# Editing a minibinder against ErpA

The target is the iron-sulfur cluster insertion protein ErpA.

Target sequence: MMAETLTLTESAAKRVAWIAQKQAKPAILRLSVEGGGCSGFQYKFDLAESADGDDSVSETDGVKLVVDPISLDLVSGSVVDFVESLGGAAFKVENPQAAAGCGCGSSFGI

Starting binder sequence: SSEYEALADRVAASAREFLRDGGTVILEVEVRGGRVTFTALLQDEEDDRWVVYEFPFPTRADAEAFKALIEARLA

Co-folded model of the target and the binder:
Amino acid sequence: MMAETLTLTESAAKRVAWIAQKQAKPAILRLSVEGGGCSGFQYKFDLAESADGDDSVSETDGVKLVVDPISLDLVSGSVVDFVESLGGAAFKVENPQAAAGCGCGSSFGI
Amino acid sequence: SSEYEALADRVAASAREFLRDGGTVILEVEVRGGRVTFTALLQDEEDDRWVVYEFPFPTRADAEAFKALIEARLA
């Protein structure tokens, strides 16, 4: 069937739940996405008080990931993870649309 | 080239805001399946807001040069 939803990993869900508890907020992570193609992607995360009526909602271990319909077109099929890497720990988006590349052949003339 | 410098300015300005607030900035170049991507991961100190910038590049050398432009602006 359709596999174009977003996935919030267990690691990411646990982190969101921890943050939400510390701040006395619902465990709802909002992802907002702008860009695409050669412009690159900008992902913004914050805690939401509730899902909007048109939001796409994914749920992992009682933690919700909400995405507005416009952002969903840009990020569908992505995995939202929480990883520890060089310099710290952060949320990371594995977006297959970003990996598809741009056909314009960008040039970096330095 | 002015387009890439403007993008680097935007990312660096955002990163400076996060760093000033005690946050974390991670700049990475990844090569996966023949694709080259620059990523800037920005996280505030309290872990309640995050911004991720992601830019594709045709070569690793181009992505590393872009990363260096940002690093120079943060230095």
């Amino acid at each position: 069937m359709m596999a174009e939803t977003l996935t919030l990993t267990e690691s990411a869900a646990k982190r969101v739940a921890w943050i939400a508890q510390k701040q006395a907020k619902p465990a709802i992570l909002r992802l907002s996405v702008e860009g695409g193609g050669c412009s690159g992607f900008q992902y913004k995360f914050d805690l939401a008080e509730s899902a909007d009526g048109d939001d796409s909602v994914s749920e992992t271990d009682g933690v919700k990931l909400v995405v507005d319909p416009i952002s969903l077109d840009l990020v569908s099929g992505s995995v939202v993870d929480f990883v520890e890497s060089l310099g710290g720990a952060a949320f990371k988006v594995e977006n297959p649309q970003a990996a598809a590349g741009c056909g314009c052949g960008s040039s970096f003339g330095i | 080239s002015s387009e890439y410098e403007a993008l680097a300015d935007r990312v660096a300005a955002s990163a400076r805001e996060f760093l000033r607030d005690g946050g974390t900035v991670i700049l990475e170049v990844e090569v996966r399946g023949g694709r080259v991507t620059f990523t800037a991961l920005l996280q505030d100190e309290e872990d309640d807001r995050w911004v991720v910038y992601e830019f594709p590049f045709p070569t690793r050398a181009d992505a590393e040069a872009f990363k260096a432009l940002i690093e120079a602006r943060l230095a």

Every structure here, and every verdict on whether an edit strengthens, weakens or maintains binding, is computed rather than measured.

Variant 1. Changing binder Trp50 to Leu, in the third strand, is predicted to impair binding. The tryptophan lies against target Ile19, Leu29, Phe45 and Phe91, and its backbone hydrogen-bonds to that of Phe45. With leucine, the model cannot place the binder reliably, so there are no new contacts to compare. The smaller side chain probably covers too little of this hydrophobic patch. The starting design remains the baseline, the best design so far, on which each variant is built.

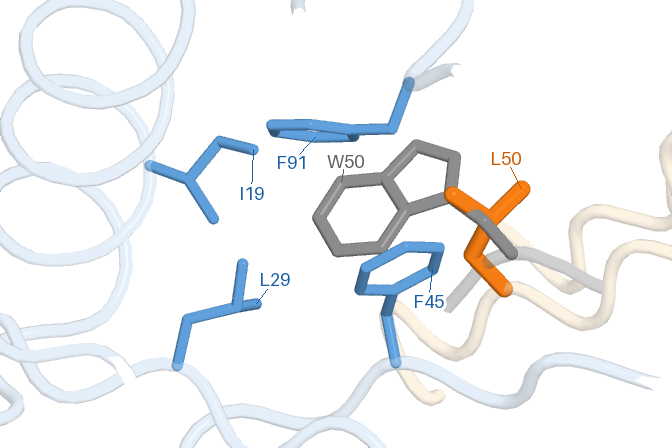
Binder Trp50 to Leu, with the old side chain in gray, the new one in orange, and target Ile19, Leu29, Phe45 and Phe91 in blue. Throughout, dashed lines are the polar contacts of just the one model drawn; the description keeps to bonds found in a majority of the models.

Variant 2. Leu69 to Ile, in the binder's second helix, leaves predicted binding about the same. Neither residue makes a lasting contact with ErpA, so moving the branch point of this hydrophobic side chain seems to matter little. The baseline keeps leucine.

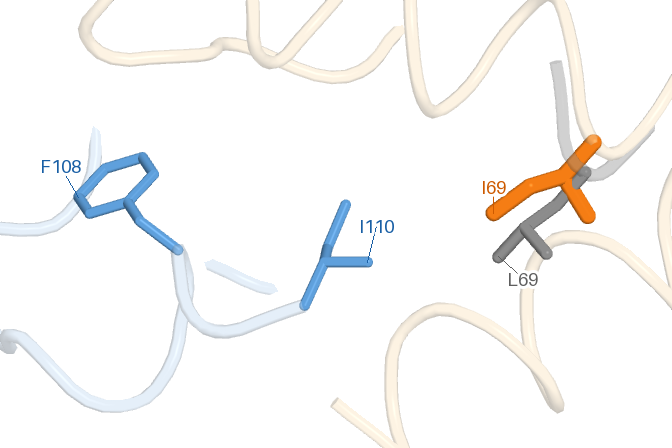
Binder Leu69 to Ile, shown with target Phe108 and Ile110.

Variant 3. At the same binder position, Leu69 to Val is neither favored nor disfavored by the calculation. Valine is a carbon smaller and, like leucine, has no regular partner on the target. The site appears to tolerate some loss of bulk, but the edit is not kept.

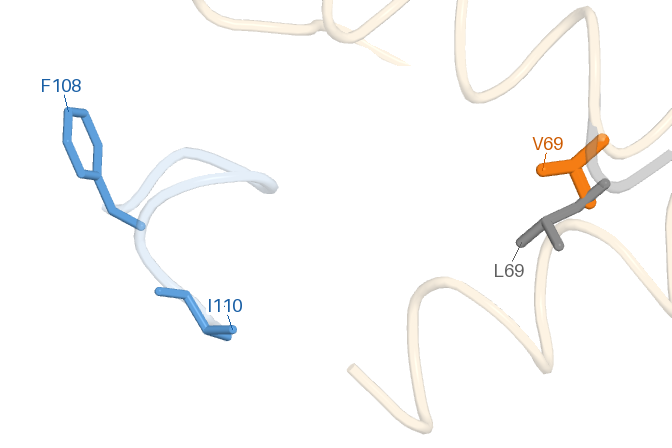
Binder Leu69 to Val, shown with target Phe108 and Ile110.

Variant 4. With Pro58 to Gln, in a loop, the binder is about as likely to bind as the baseline, by the model. Proline has no consistent contact, while the longer, polar glutamine just grazes target Gly105. Such a light touch on a residue with no side chain presumably adds little, and proline stays.

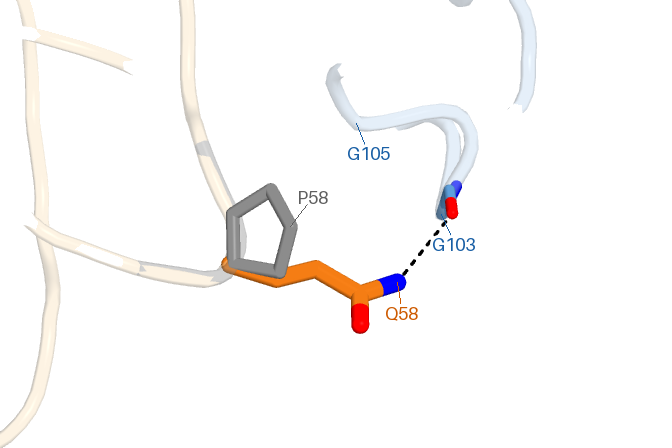
Binder Pro58 to Gln, with the old binder laid onto the new pose and target Gly103 and Gly105 drawn.

Variant 5. Asp62 to Thr, in the binder's second helix, is predicted to leave binding essentially unchanged. Aspartate rests against target Phe108, whereas threonine, uncharged and carrying a methyl group, meets target Ile110. Exchanging one hydrophobic neighbor for another looks like an even trade, and the baseline stands.

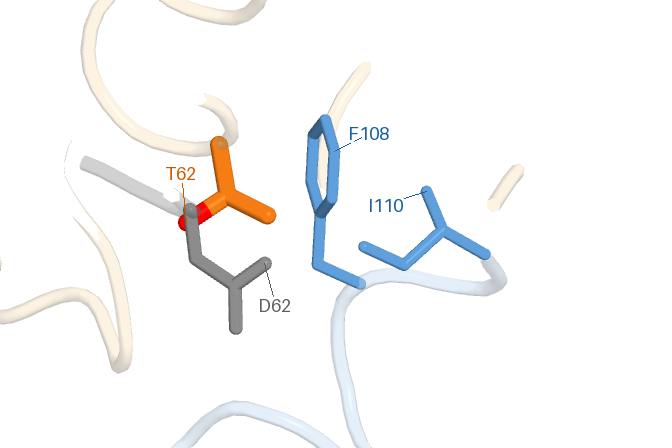
Binder Asp62 to Thr, shown with target Phe108 and Ile110.

Variant 6. Ile26 to Thr in the binder's first strand, together with Leu69 to Glu in its second helix, is neutral in the calculation. Isoleucine lies over target Gly87 and Gly88, but the smaller threonine only brushes Gly87. Position 69 still has no lasting contact. Elsewhere, binder Asp48 gains contact with target Gln23 and a salt bridge to target Lys25, while binder Glu54 loses its hydrogen bond to target Tyr43. Gains and losses may cancel, and neither edit is kept.

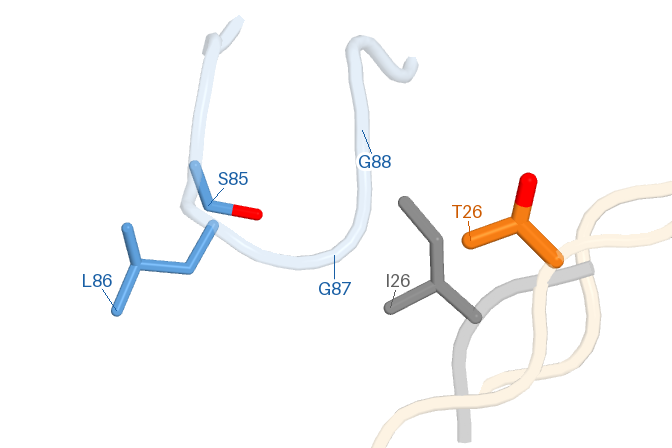
Binder Ile26 to Thr, shown with target Ser85, Leu86, Gly87 and Gly88.

Variant 7. Pairing binder Ile26 to Met with the loop edit Glu46 to Tyr makes no appreciable difference to predicted binding. Methionine skims target Gly87 and gives up isoleucine's contact with Gly88. At binder position 46, a faint contact with target Gln23 becomes an equally faint one with Lys22. Neither new side chain seems to bury much surface, and the baseline is unchanged.

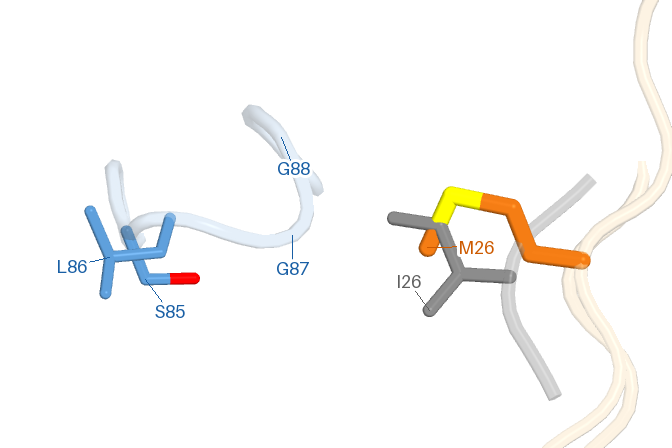
Binder Ile26 to Met, shown with target Ser85, Leu86, Gly87 and Gly88.

Variant 8. Ala65 to Val, in the binder's second helix, comes out level with the baseline in the calculation. Neither residue engages ErpA consistently, so the added hydrophobic bulk finds no partner there. The salt bridge from binder Asp48 to target Lys25 appears again without a predicted benefit, a reminder that an extra contact need not make a better design. Alanine is retained.

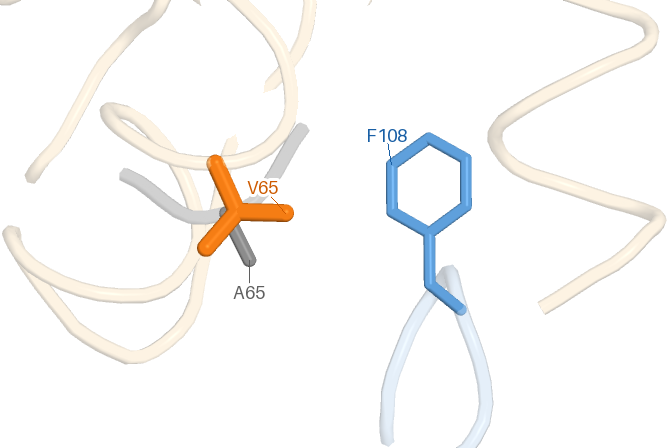
Binder Ala65 to Val, shown with target Phe108.

Variant 9. Pro56 to Ala, in the binder's third strand, is favored by the calculation. Proline makes a glancing contact with target Gly40 and alanine a glancing one with target Phe108, so the contacts do not explain the gain. Proline restricts the backbone and lacks an amide hydrogen, and removing it may suit a strand that pairs with the target. This variant becomes the baseline.

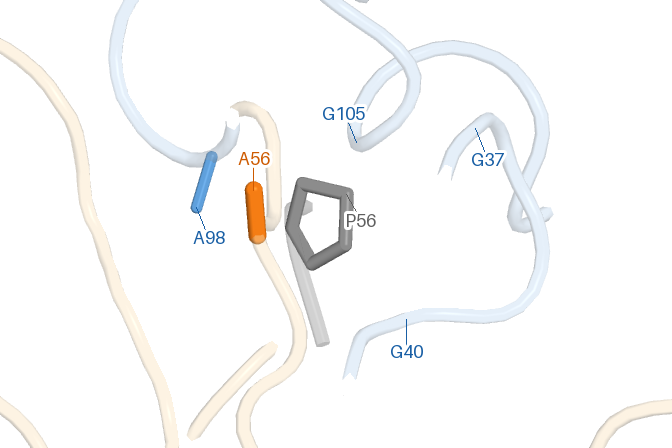
Binder Pro56 to Ala, shown with target Gly37, Gly40, Ala98 and Gly105.

Variant 10. Glu54 to Ala, in the same strand, makes the binder less likely to bind, by the model. Glutamate forms a backbone hydrogen bond with target Phe41, and its side chain both lies against target Tyr43 and hydrogen-bonds to it. Alanine keeps only the backbone bond. Since variant 6 loses the hydrogen bond to Tyr43 at no net cost, the lost packing may be part of the penalty here. Glu54 stays.

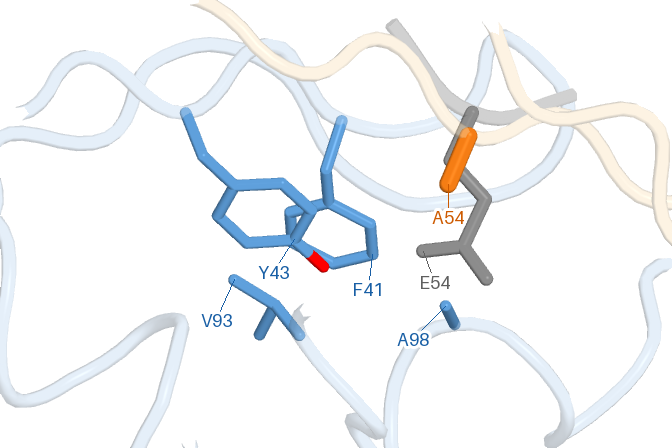
Binder Glu54 to Ala, shown with target Phe41, Tyr43, Val93 and Ala98.

Variant 11. Binder Glu54 to Tyr is strongly disfavored by the calculation. Where glutamate engages target Phe41 and Tyr43, the tyrosine variant yields no dependable bound arrangement, so its contacts cannot be read. Tyrosine can form hydrogen bonds too, but its rigid ring may not fit where the slim, flexible glutamate does. The edit is discarded.

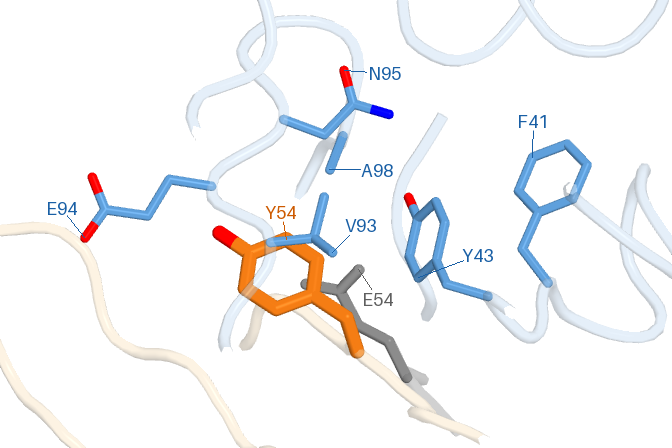
Binder Glu54 to Tyr, shown with target Phe41, Tyr43, Val93, Glu94, Asn95 and Ala98.

Variant 12. Val52 to Ile, also in the binder's third strand, is predicted to improve binding. Isoleucine preserves valine's backbone hydrogen bond and packing with target Tyr43, and reaches target Phe45 as well. Binder Tyr53 gains a hydrogen bond to target Gln42, while binder Tyr4 loses contact with target Ile110. The extra carbon plausibly fills space beside the aromatic rings while keeping the beta-branched shape that suits a strand. Ile52 joins Ala56 in the baseline.

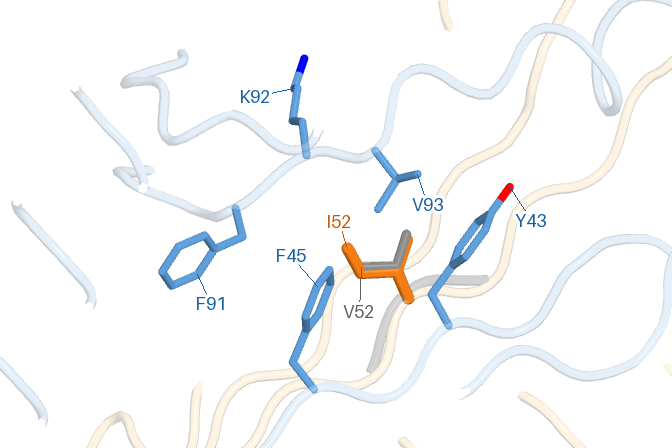
Binder Val52 to Ile, shown with target Tyr43, Phe45, Phe91, Lys92 and Val93.

Variant 13. Ile26 to Arg and Leu41 to Ile, in the binder's first and second strands, are together strongly favored by the calculation. Arginine covers target Gly87 and Gly88 as isoleucine does. Binder Leu41 lightly contacts target Ala90 and Phe91, and Ile41 keeps only the touch on Ala90. Binder Gln43 gains a hydrogen bond to the backbone of target Ala89, while binder Glu28 loses its salt bridge to target Lys92. The binder may sit better against this stretch of ErpA, though these modest shifts do not fully explain so large a gain. Neither edit can be credited alone, and both enter the baseline.

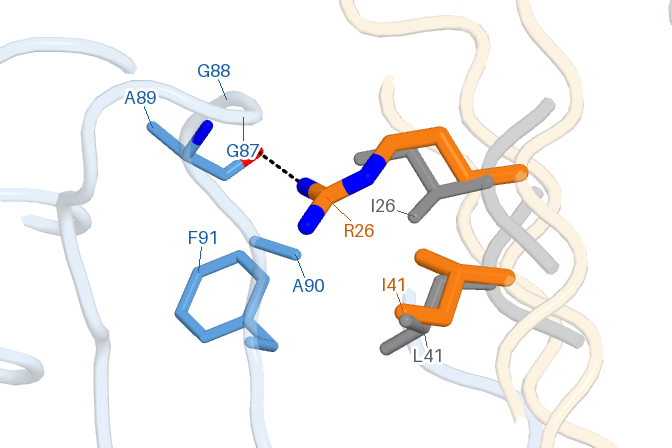
Binder Ile26 to Arg and Leu41 to Ile, shown with target Gly87, Gly88, Ala89, Ala90 and Phe91.

Variant 14. Combining Leu7 to Thr, in the binder's first helix, with Arg26 to His is predicted to impair binding severely. Position 7 trades a slight contact with target Ser39 for packing against target Phe108, and histidine loses arginine's hold on target Gly87 and Gly88. Binder Ile52 picks up target Phe45, and binder Phe55 picks up target Ser107 and Phe108. However, binder Arg35 and Gln43 lose their hydrogen bonds to the target backbone, and binder Glu45 loses its salt bridge to target Arg15. The new packing apparently cannot compensate. Either edit could be responsible, and both are dropped.

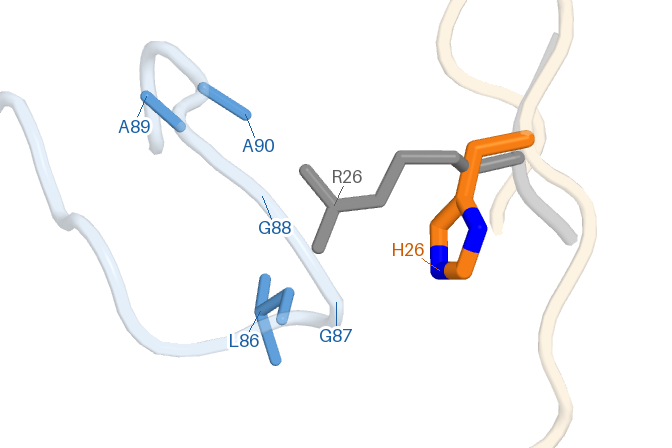
Binder Arg26 to His, shown with target Leu86, Gly87, Gly88, Ala89 and Ala90.

Variant 15. With Trp50 to Met and Ile52 to Met, the binder is far less likely to bind, by the model. Both positions keep their backbone hydrogen bonds, but position 50 loses target Ile19 and Asp46, and position 52 loses target Phe91, which it contacts in the current baseline. Salt bridges rearrange elsewhere, and binder Gln43 loses its bond to target Ala89. Flexible methionines probably match this surface less well than a broad ring and a branched side chain, although the two effects cannot be separated. The baseline stands.

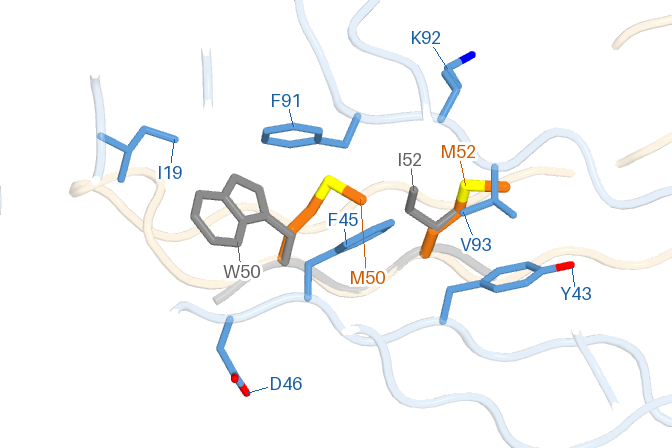
Binder Trp50 to Met and Ile52 to Met, shown with target residues including Ile19, Tyr43, Phe45, Asp46 and Phe91.

Variant 16. Binder Arg26 to Ala with Ile52 to Thr is heavily disfavored by the calculation. Of arginine's partners, target Gly87 and Gly88, alanine retains only a faint contact with Gly87. Threonine keeps the backbone bond and packing with target Tyr43 but loses Phe91. Binder Val51 gains contact with target Gln42, and binder Arg32 no longer crowds the like-charged target Lys92. Reduced coverage at either edited site, or a polar hydroxyl among aromatic rings, may outweigh those gains. Neither edit is carried forward.

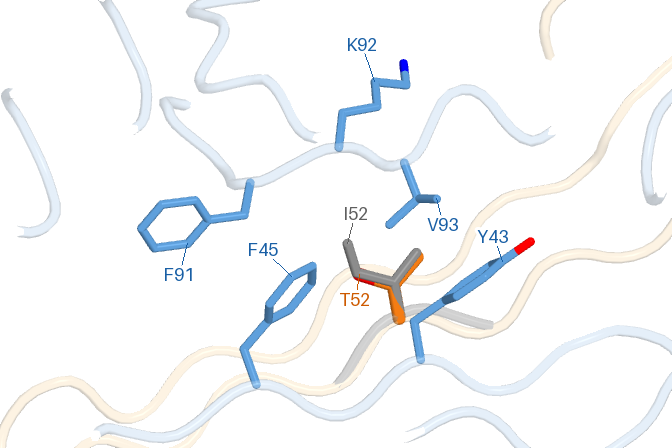
Binder Ile52 to Thr, shown with target Tyr43, Phe45, Phe91, Lys92 and Val93.

Variant 17. Changing binder Glu54 to Phe is predicted to impair binding greatly. The backbone bond to target Phe41 survives, but the ring lies against target Ala98, and both the packing and the hydrogen bond with target Tyr43 disappear. Binder Val51 gains target Gln42, while binder Gln43 loses target Ala89 and Ala90, and binder Glu45 loses its salt bridge to target Arg15. Taken with the alanine and tyrosine variants, this suggests that a small residue here gives up useful contacts and an aromatic one disturbs the wider fit. The baseline keeps glutamate.

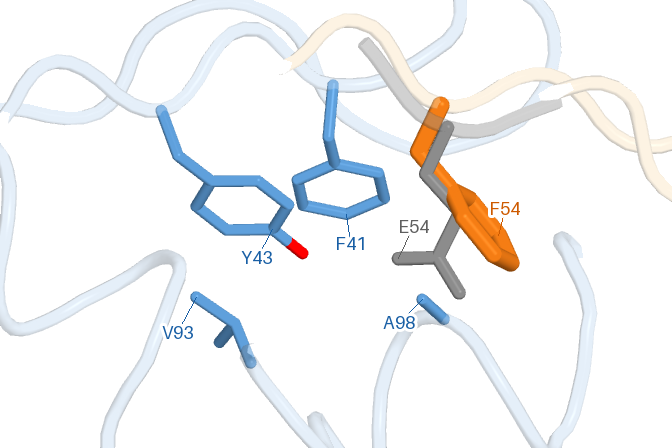
Binder Glu54 to Phe, shown with target Phe41, Tyr43, Val93 and Ala98.

The best design overall is variant 13, which carries Ile26 to Arg, Leu41 to Ile, Val52 to Ile and Pro56 to Ala. The calculation favors it by a wide margin over the starting design, and its interface is predicted with confidence.

Final binder sequence: SSEYEALADRVAASAREFLRDGGTVRLEVEVRGGRVTFTAILQDEEDDRWVIYEFAFPTRADAEAFKALIEARLA

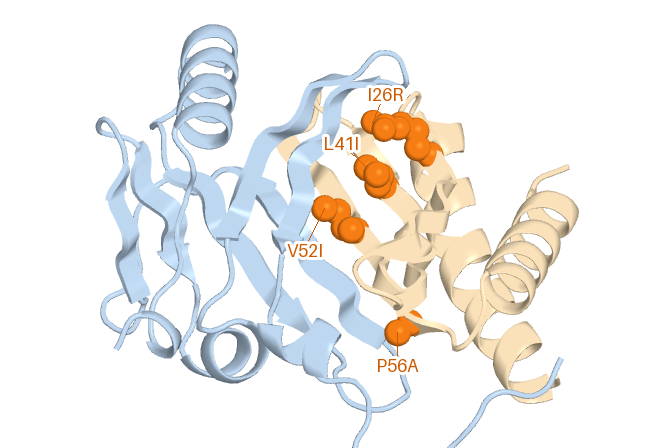
The final complex, with ErpA in pale blue, the binder in pale orange, and the side chains that differ from the start as orange spheres.

Against ErpA, the predictions favor a binder whose third strand pairs with the target's, through backbone hydrogen bonds from binder positions 50, 52 and 54 to target Phe45, Tyr43 and Phe41, respectively. The preferred side chains are a broad aromatic tryptophan at 50 for the hydrophobic patch, a branched, nonpolar isoleucine at 52, and a glutamate at 54 that lies against target Tyr43 and hydrogen-bonds to it. Further along this strand, alanine is favored over proline at 56.

Around that core, the model favors binder Arg26 and Ile41 as a pair, with the long arginine across target Gly87 and Gly88. The best design also has hydrogen bonds from binder Gln43 and Arg35 to the target backbone, and salt bridges from binder Glu45 and Asp48 to target Arg15 and Lys25. The edits tried at binder positions 46, 58, 62, 65 and 69 make little predicted difference.

The predictions argue against leucine at binder position 50, alanine or an aromatic ring at 54, and methionines at 50 and 52 together. Shortening Arg26 and placing threonine at 52 also look risky, though each is seen only alongside another edit. Several disfavored variants keep the backbone pairing, so the model appears to need well-fitted side chains along with the paired strand.